The target is the glucose-specific phosphotransferase enzyme IIA component from the Terrabacteria group.

Target sequence: MFGKLKNLFGGDSGIEITAPVAGKVVALEDVPDPTFAQGILGPGIAIEPTEGRIVAPADGTVDVMFETGHAVSLTTAGGAELLIHVGIDTVQLEGRHYKACCKAGDQVRKGDTLIEFDPEAIKAEGYKIVTPVLICNPDTFKDVKSVAGETVSAGDALLHLETK

Starting minibinder sequence: MNYIIGIENADPEYYEKYGGTIKERGVVVDLNVVLFIFKKMSLKQLIELADLLLDQFKNSPKGSPEYERYEAYLMLIYPEIGKKYQ

Backbone model:
Amino acid sequence: MFGKLKNLFGGDSGIEITAPVAGKVVALEDVPDPTFAQGILGPGIAIEPTEGRIVAPADGTVDVMFETGHAVSLTTAGGAELLIHVGIDTVQLEGRHYKACCKAGDQVRKGDTLIEFDPEAIKAEGYKIVTPVLICNPDTFKDVKSVAGETVSAGDALLHLETK
Amino acid sequence: MNYIIGIENADPEYYEKYGGTIKERGVVVDLNVVLFIFKKMSLKQLIELADLLLDQFKNSPKGSPEYERYEAYLMLIYPEIGKKYQ
Repeated sequence: MFGKLKNLFGGDSGIEITAPVAGKVVALEDVPDPTFAQGILGPGIAIEPTEGRIVAPADGTVDVMFETGHAVSLTTAGGAELLIHVGIDTVQLEGRHYKACCKAGDQVRKGDTLIEFDPEAIKAEGYKIVTPVLICNPDTFKDVKSVAGETVSAGDALLHLETK
Repeated sequence: MNYIIGIENADPEYYEKYGGTIKERGVVVDLNVVLFIFKKMSLKQLIELADLLLDQFKNSPKGSPEYERYEAYLMLIYPEIGKKYQ
């Protein structure tokens, strides 16, 4: 069990990615969408949100805010390239129940709001809100590991990216 | 690349036509997100992933949701490989 083991072998040789939303941690293979669950889009983890606000998991720059506001990508100051995808099939909502709070090129600090969304309204339309958090440049790192417990608050440790 | 088949628009601009989803076949693929991620991959990563996707496509039952999904991925990834070869 390698859950919250901290720096047993190398000190601070990696990059921490924090939870962008409070919720229940869900293994990526358990996300009900093969695109995410089969690792086609890269490694990571998911969160079943308990609140309707996505915050920056680290200091960085917004790469893309998708037109419908359901997904955002960010490059952290440490060089991790992330995609946060709020819900499953939620591009079909065409922006309903989402508010983009940033745009491409924005400099953000950890905790800055990126997306506001309405979990209950999204679920009421029949969509799942489980939220993948993916590492888009995994070959830059030696390893990508989950370090979260069963639940997280925004800002809690979520992923550790071991540097080469 | 002639393996992007079964979708009437097997050409380099296919992803722009289907920005968002492939709704006509009942399969939901977030094409803009998938394409965004493929564009960040190295040529080596794209080739390795394309080979795996092609294998999965060939082993999927024709007309199944997974068949349609792999077909969409192949239609997006091969043009990206071609662009990086340049």

All structures and outcomes described here were predicted by a model, and none was measured.

Status of D30Y, in round 1: predicted affinity fell far below that of the running best, the starting design. The binder's D30, on its second strand, had hydrogen bonded to target H70 and H85 and rested against target V91. With tyrosine there, the model could not place the binder reliably. A bulky ring was presumably a poor substitute for a short carboxylate between histidines, and the mutation was dropped.

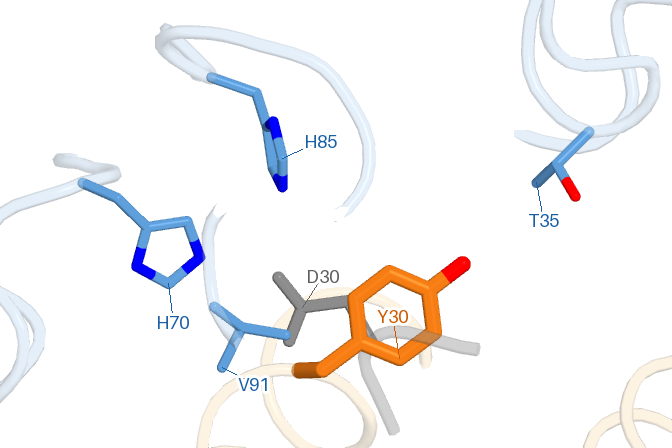
D30Y near target H70, H85 and V91, with the old side chain in gray, the new one in orange and target residues in blue. The close-ups each come from a single predicted structure, whose polar contacts are dashed; the description keeps to bonds found in a majority of the models.

In round 2, there was reason to expect that D30N made binding weaker than in the running best. Asparagine kept the hydrogen bond to target H85 but lost target H70 and V91. Since the two side chains are nearly the same size, the site probably favored aspartate's charge or its paired acceptor oxygens. D30 stayed.

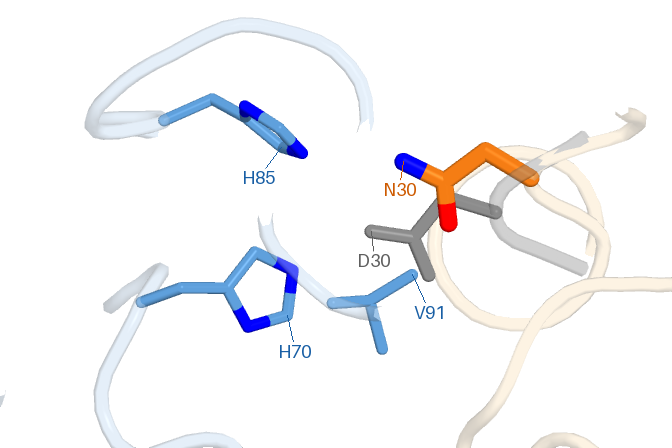
D30N with target H70, H85 and V91.

When K40I was introduced into the running best in round 3, predicted binding held about steady. The binder's K40, on helix 2, had lain against target E81 and C136 and formed a salt bridge with E81. Isoleucine preserved the packing without the charge, suggesting that the salt bridge added little in this design. With no gain, lysine was retained.

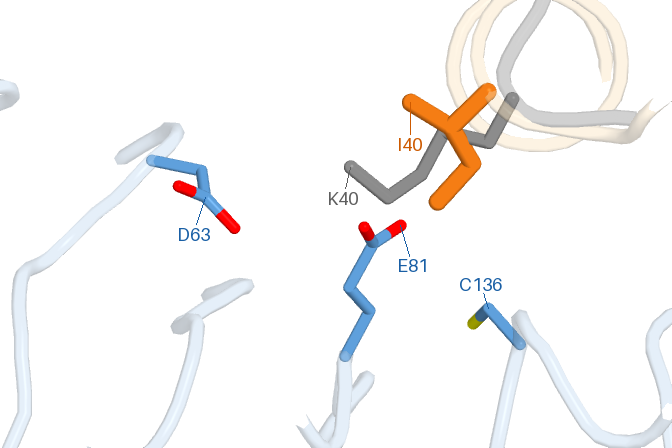
K40I with target D63, E81 and C136.

The round 4 variant combined T21N, V28R, V34A and Y73K, and the predicted verdict was a severely impaired binder. In the running best, the binder's T21 had grazed target V91 and Q92, its V28 had sat against target D89 and Q92, and its V34 had met target L41. The binder's Y73 had hydrogen bonded to target T35 and covered T35 and I40. The variant had no dependable pose. Removing so much hydrophobic surface may have been the cause, but no single mutation could be blamed, and all were discarded.

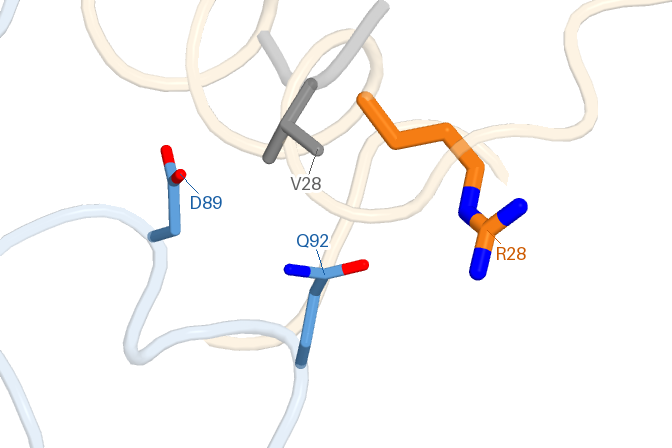
V28R with target D89 and Q92, the variant laid onto the earlier design's pose.

In round 5, modeling suggested that with K23S, D30V and I37Y the binder lost much of its affinity relative to the running best. Again no trustworthy pose emerged. Serine could not reproduce the salt bridge from binder K23 to target E94, and valine at binder position 30 had no polar group for the histidines. Tyrosine may also have crowded the hydrophobic patch of target L41, L83 and C136, where binder I37 had sat. These effects could not be separated, and the set was rejected.

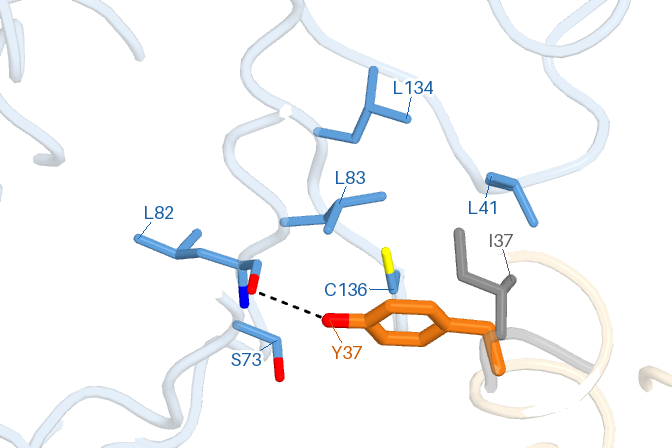
I37Y with target residues including L41, L83 and C136.

Status of K23F, V28E and M41V, in round 6: predicted affinity was greatly diminished versus the running best. The binder's F23 found no lasting partner in place of target E94, and its E28 left target D89 and Q92 and only brushed V91. Binder position 41 traded a faint contact with target I40 for one with C136. The pose shifted, bringing binder V29, S42 and Q45 to target V91, D139 and P138, respectively. Repulsion between the new glutamate and target D89 was one possible cause, though untested alone. The variant was set aside.

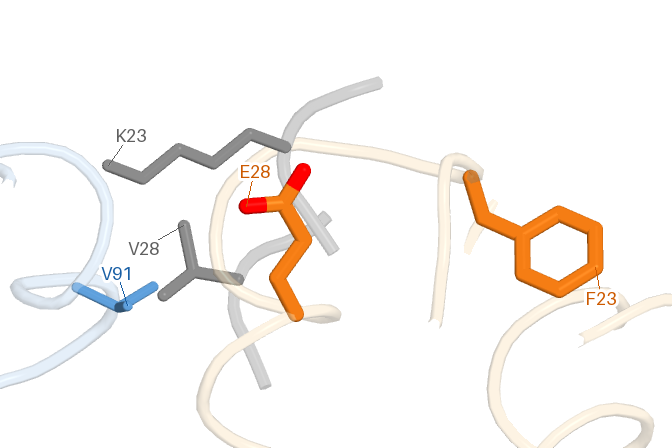
V28E and K23F with target V91, the old binder laid onto the new pose.

In round 7, there was reason to expect that G20A, N32S and K40M made binding weaker than in the running best, though with some doubt. Binder position 20 had no stable target contact either way, and S32 lay against target F66 as N32 had. The binder's M40 only skimmed target E81, and in the shifted pose binder I37 also lost target C136. Because K40I had tolerated losing the salt bridge, looser packing around C136 seemed a likelier explanation than the missing charge. None of the mutations was kept.

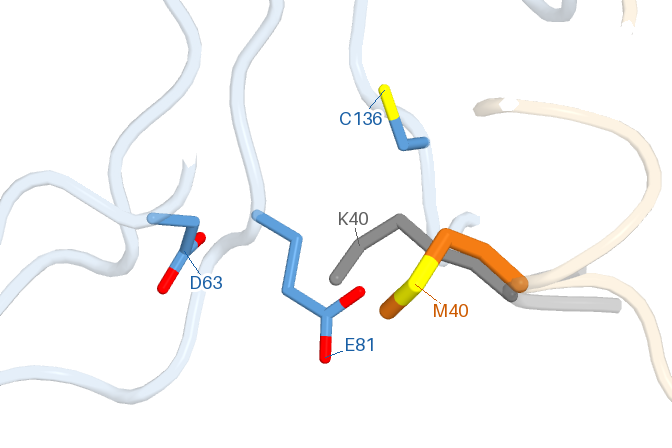
K40M with target D63, E81 and C136.

When V28Q, D30N, V34I and F36D were introduced into the running best in round 8, predicted binding declined sharply. The binder took a different pose in which none of these positions stayed in contact with the target. Its F36 had covered target V64, F66 and S73, a largely nonpolar surface where aspartate would be costly to bury. D30N had already been unfavorable alone, however, so F36D could not take all the blame. The starting design remained the running best.

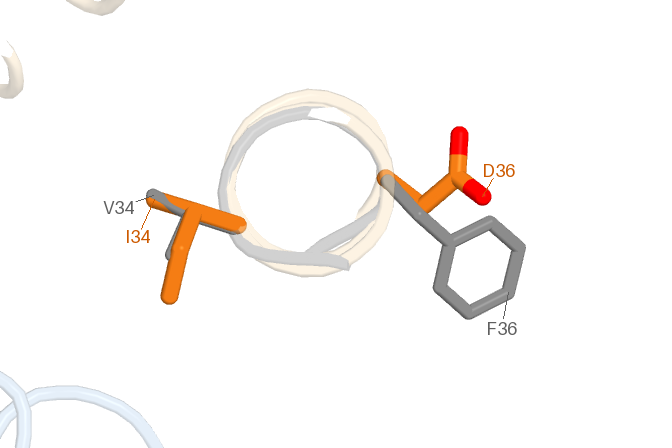
F36D and V34I, with the old binder laid onto the new pose and no target residue close enough to be drawn.

The round 9 variant carried K23F alone, and the predicted verdict was an improved binder. This loop position gave up its salt bridge with target E94, and phenylalanine made no consistent target contact in return, so the contacts did not explain the gain. The result did suggest that the loss in round 6 came from V28E, M41V or the combination of mutations. K23F entered the running best.

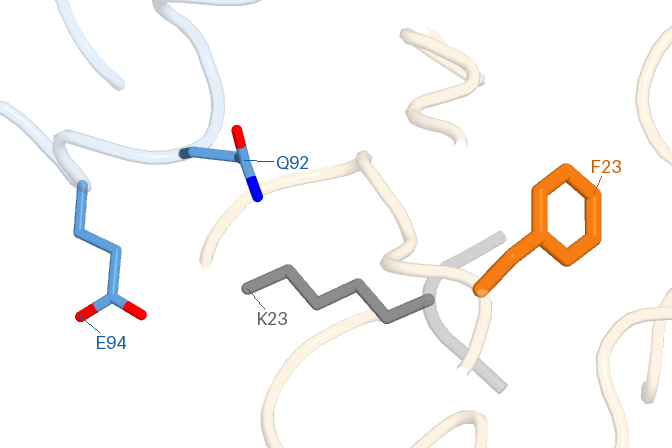
K23F with target Q92 and E94.

In round 10, modeling suggested that with T21K, N32D, F36Y and I37A the binder gained affinity over the running best. The binder's K21 reached target V91, and its D32 stayed against target F66. On helix 2, Y36 kept target V64, F66 and S73 and extended to L83 and C136, which binder position 37 relinquished as alanine, keeping only target L41. The larger ring and smaller neighbor may have complemented each other, although neither was tested alone.

The pose also shifted. Binder F23 met target V91 and Q92, and binder K40 added a salt bridge with target D63. Meanwhile, binder D30, Q45 and R69 lost their hold on target H85, D139 and P34, respectively. All four mutations were carried forward.

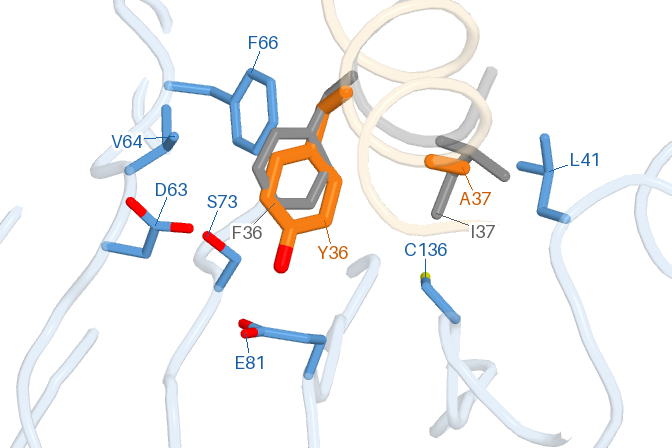
F36Y and I37A with target residues including L41, V64, F66, S73 and C136.

Status of A37G, in round 11: predicted affinity was diminished versus the running best. The binder's A37 had fitted against target L41, whereas glycine only grazed L41 and C136. Binder V34 lost L41 as well, though binder Q45 gained target D139. Removing the methyl group probably loosened the hydrophobic fit, and glycine may also have destabilized helix 2. Alanine stayed.

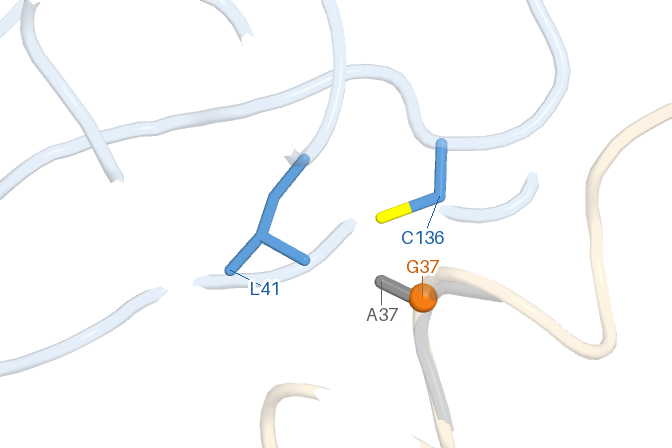
A37G with target L41 and C136.

In round 12, there was reason to expect that I47E, L52F and R69M made binding stronger than in the running best. On the binder's helix 3, position 47 stayed clear of the target, but F52 reached target Q38 and I40, which leucine had not. On helix 4, M69 settled against target P34, where arginine had only brushed P34 and T35. Added nonpolar contact was a plausible source of the gain, though no mutation was isolated. Elsewhere, binder N2 and I4 took over target V91 and Q92 from K21 and F23, and binder Y14 met target P34. This variant became the running best.

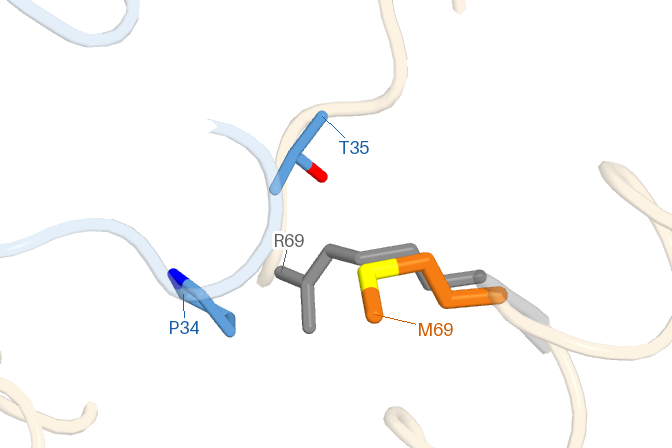
R69M with target P34 and T35.

When D51K was introduced into the running best in round 13, predicted binding was essentially unchanged. Neither side chain at this helix 3 position engaged the target, which probably explained why reversing the charge mattered so little. Binder I4, Y14 and Y18 lost contact with target Q92, P34 and A37, respectively, at no evident cost. The mutation was not adopted.

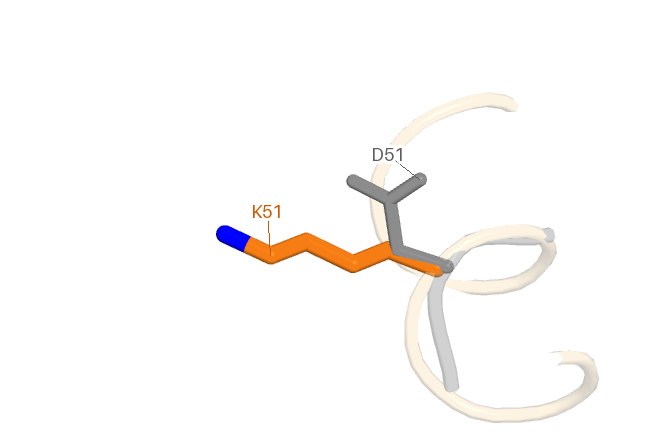
D51K, with no target residue close enough to be drawn.

The round 14 variant carried Y18E, and the predicted verdict was a binder about equivalent to the running best. The binder's Y18, on helix 1, had covered target P34, A37 and Q38 and hydrogen bonded to Q38; glutamate did none of this. Binder Y14 also lost target P34 and Q38, and binder R25 lost its salt bridge with target D89. However, binder D30 regained target H85, while binder V33 and Y36 picked up target L83 and C136. Either these gains compensated or helix 1 contributed little. Y18 was retained.

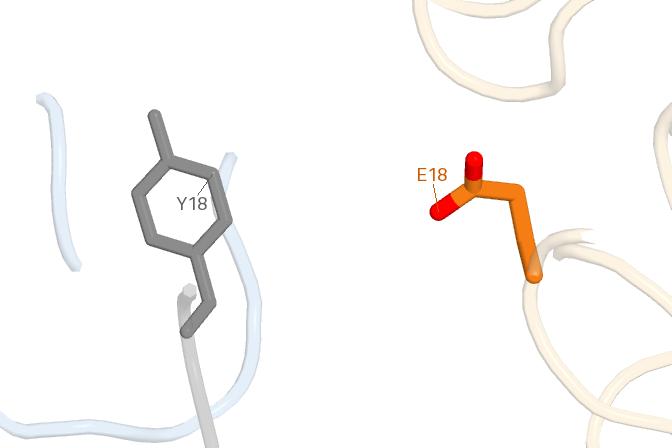
Y18E, with the old binder laid onto the new pose and no target residue close enough to be drawn.

In round 15, modeling suggested that with V28Q the binder retained roughly the affinity of the running best. Glutamine gave up valine's contacts with target D89 and Q92, and binder N2, I4 and Y14 lost packing too. Helix 2 may have made up the difference, as binder V33 reached target L83, Y36 hydrogen bonded to target D63, and binder A37 met target C136. Valine thus appeared dispensable in this background, although that did not establish that the charged residues tried earlier would fit. The running best was unchanged.

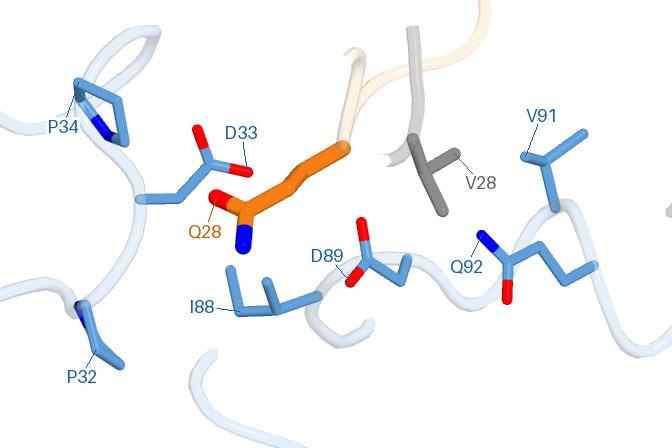
V28Q with target residues including D89, V91 and Q92.

Status of I4R, A37L and L53P, in round 16: predicted affinity dropped far below the running best. The binder's R4 lost target Q92 and its P53 lost target I40, while its L37 touched target L83 as well as L41. The pose shifted, with binder V29 and D30 gaining packing as N2 and Y14 lost their contacts. Proline may have disrupted helix 3, and leucine may have competed with binder Y36 for space, but neither idea was tested separately. The set was discarded.

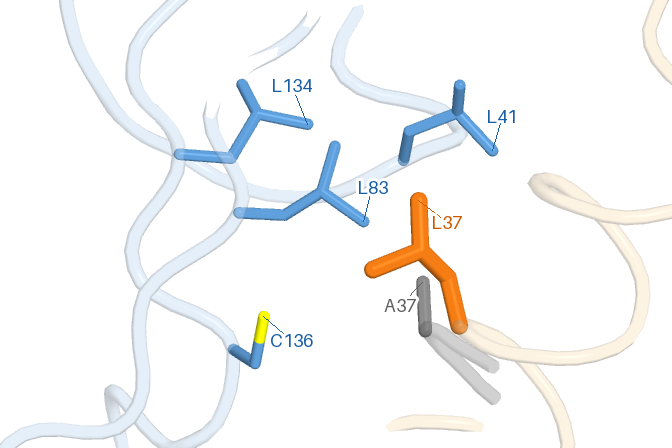
A37L with target L41, L83, L134 and C136.

In round 17, there was reason to expect that N2L, I4S, D32V and K40R made binding weaker than in the running best. The binder's L2 and S4, on its first strand, no longer met target V91 and Q92, while V32 stayed against target F66. Binder R40 kept the packing and the salt bridge with target E81 but lost target D63. In the shifted pose, binder Y14 and Y18 left target P34, although V33, Y36 and Q45 gained contacts. Similar peripheral losses had been tolerated before, so the contacts offered no clear cause. The mutations were not kept.

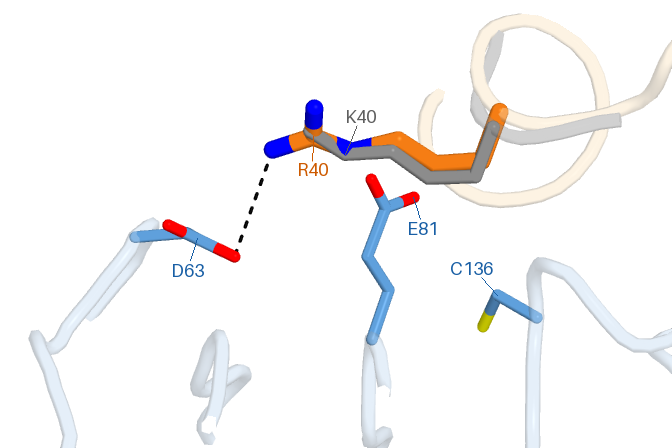
K40R with target D63, E81 and C136.

The best design overall came from round 12 and carried T21K, K23F, N32D, F36Y, I37A, I47E, L52F and R69M. It was predicted to bind far better than the starting design, with a confidently modeled interface.

Final sequence: MNYIIGIENADPEYYEKYGGKIFERGVVVDLDVVLYAFKKMSLKQLEELADFLLDQFKNSPKGSPEYEMYEAYLMLIYPEIGKKYQ

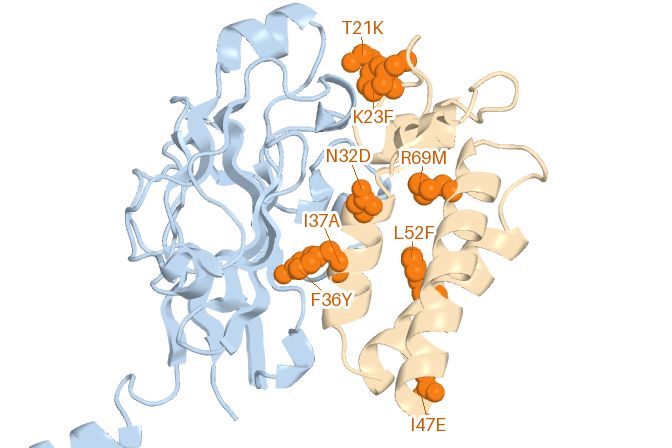
The whole final complex, with the target in pale blue, the binder in pale orange and side chains that differ from the start as orange spheres.

For this target, the predictions favored a binder whose helix 2 covered the largely hydrophobic surface of target L41, V64, F66, L83 and C136. The best arrangement used valines at binder positions 33 and 34, a tyrosine at 36 that also hydrogen bonded to target S73, and alanine at 37. Next to this helix, binder position 30 favored aspartate facing target H70. Binder K40 paired with target D63 and E81, although in the starting design packing alone had sufficed there.

The predictions also favored nonpolar and aromatic side chains around target P34, T35, Q38 and I40. Binder F38, L49, F52, L53 and M69 supplied packing, with Y70 and Y73 hydrogen bonding to target Q38 and T35. Binder position 23 preferred phenylalanine to lysine for no visible reason, while positions 18, 28 and 51 each tolerated a polar or charged replacement.

The clearest things to avoid, by these predictions, were tyrosine or asparagine at binder position 30 and glycine at 37. Aspartate at 36, proline at 53, charge at 28, and tyrosine or leucine at 37 also warranted caution, though they appeared only alongside other mutations.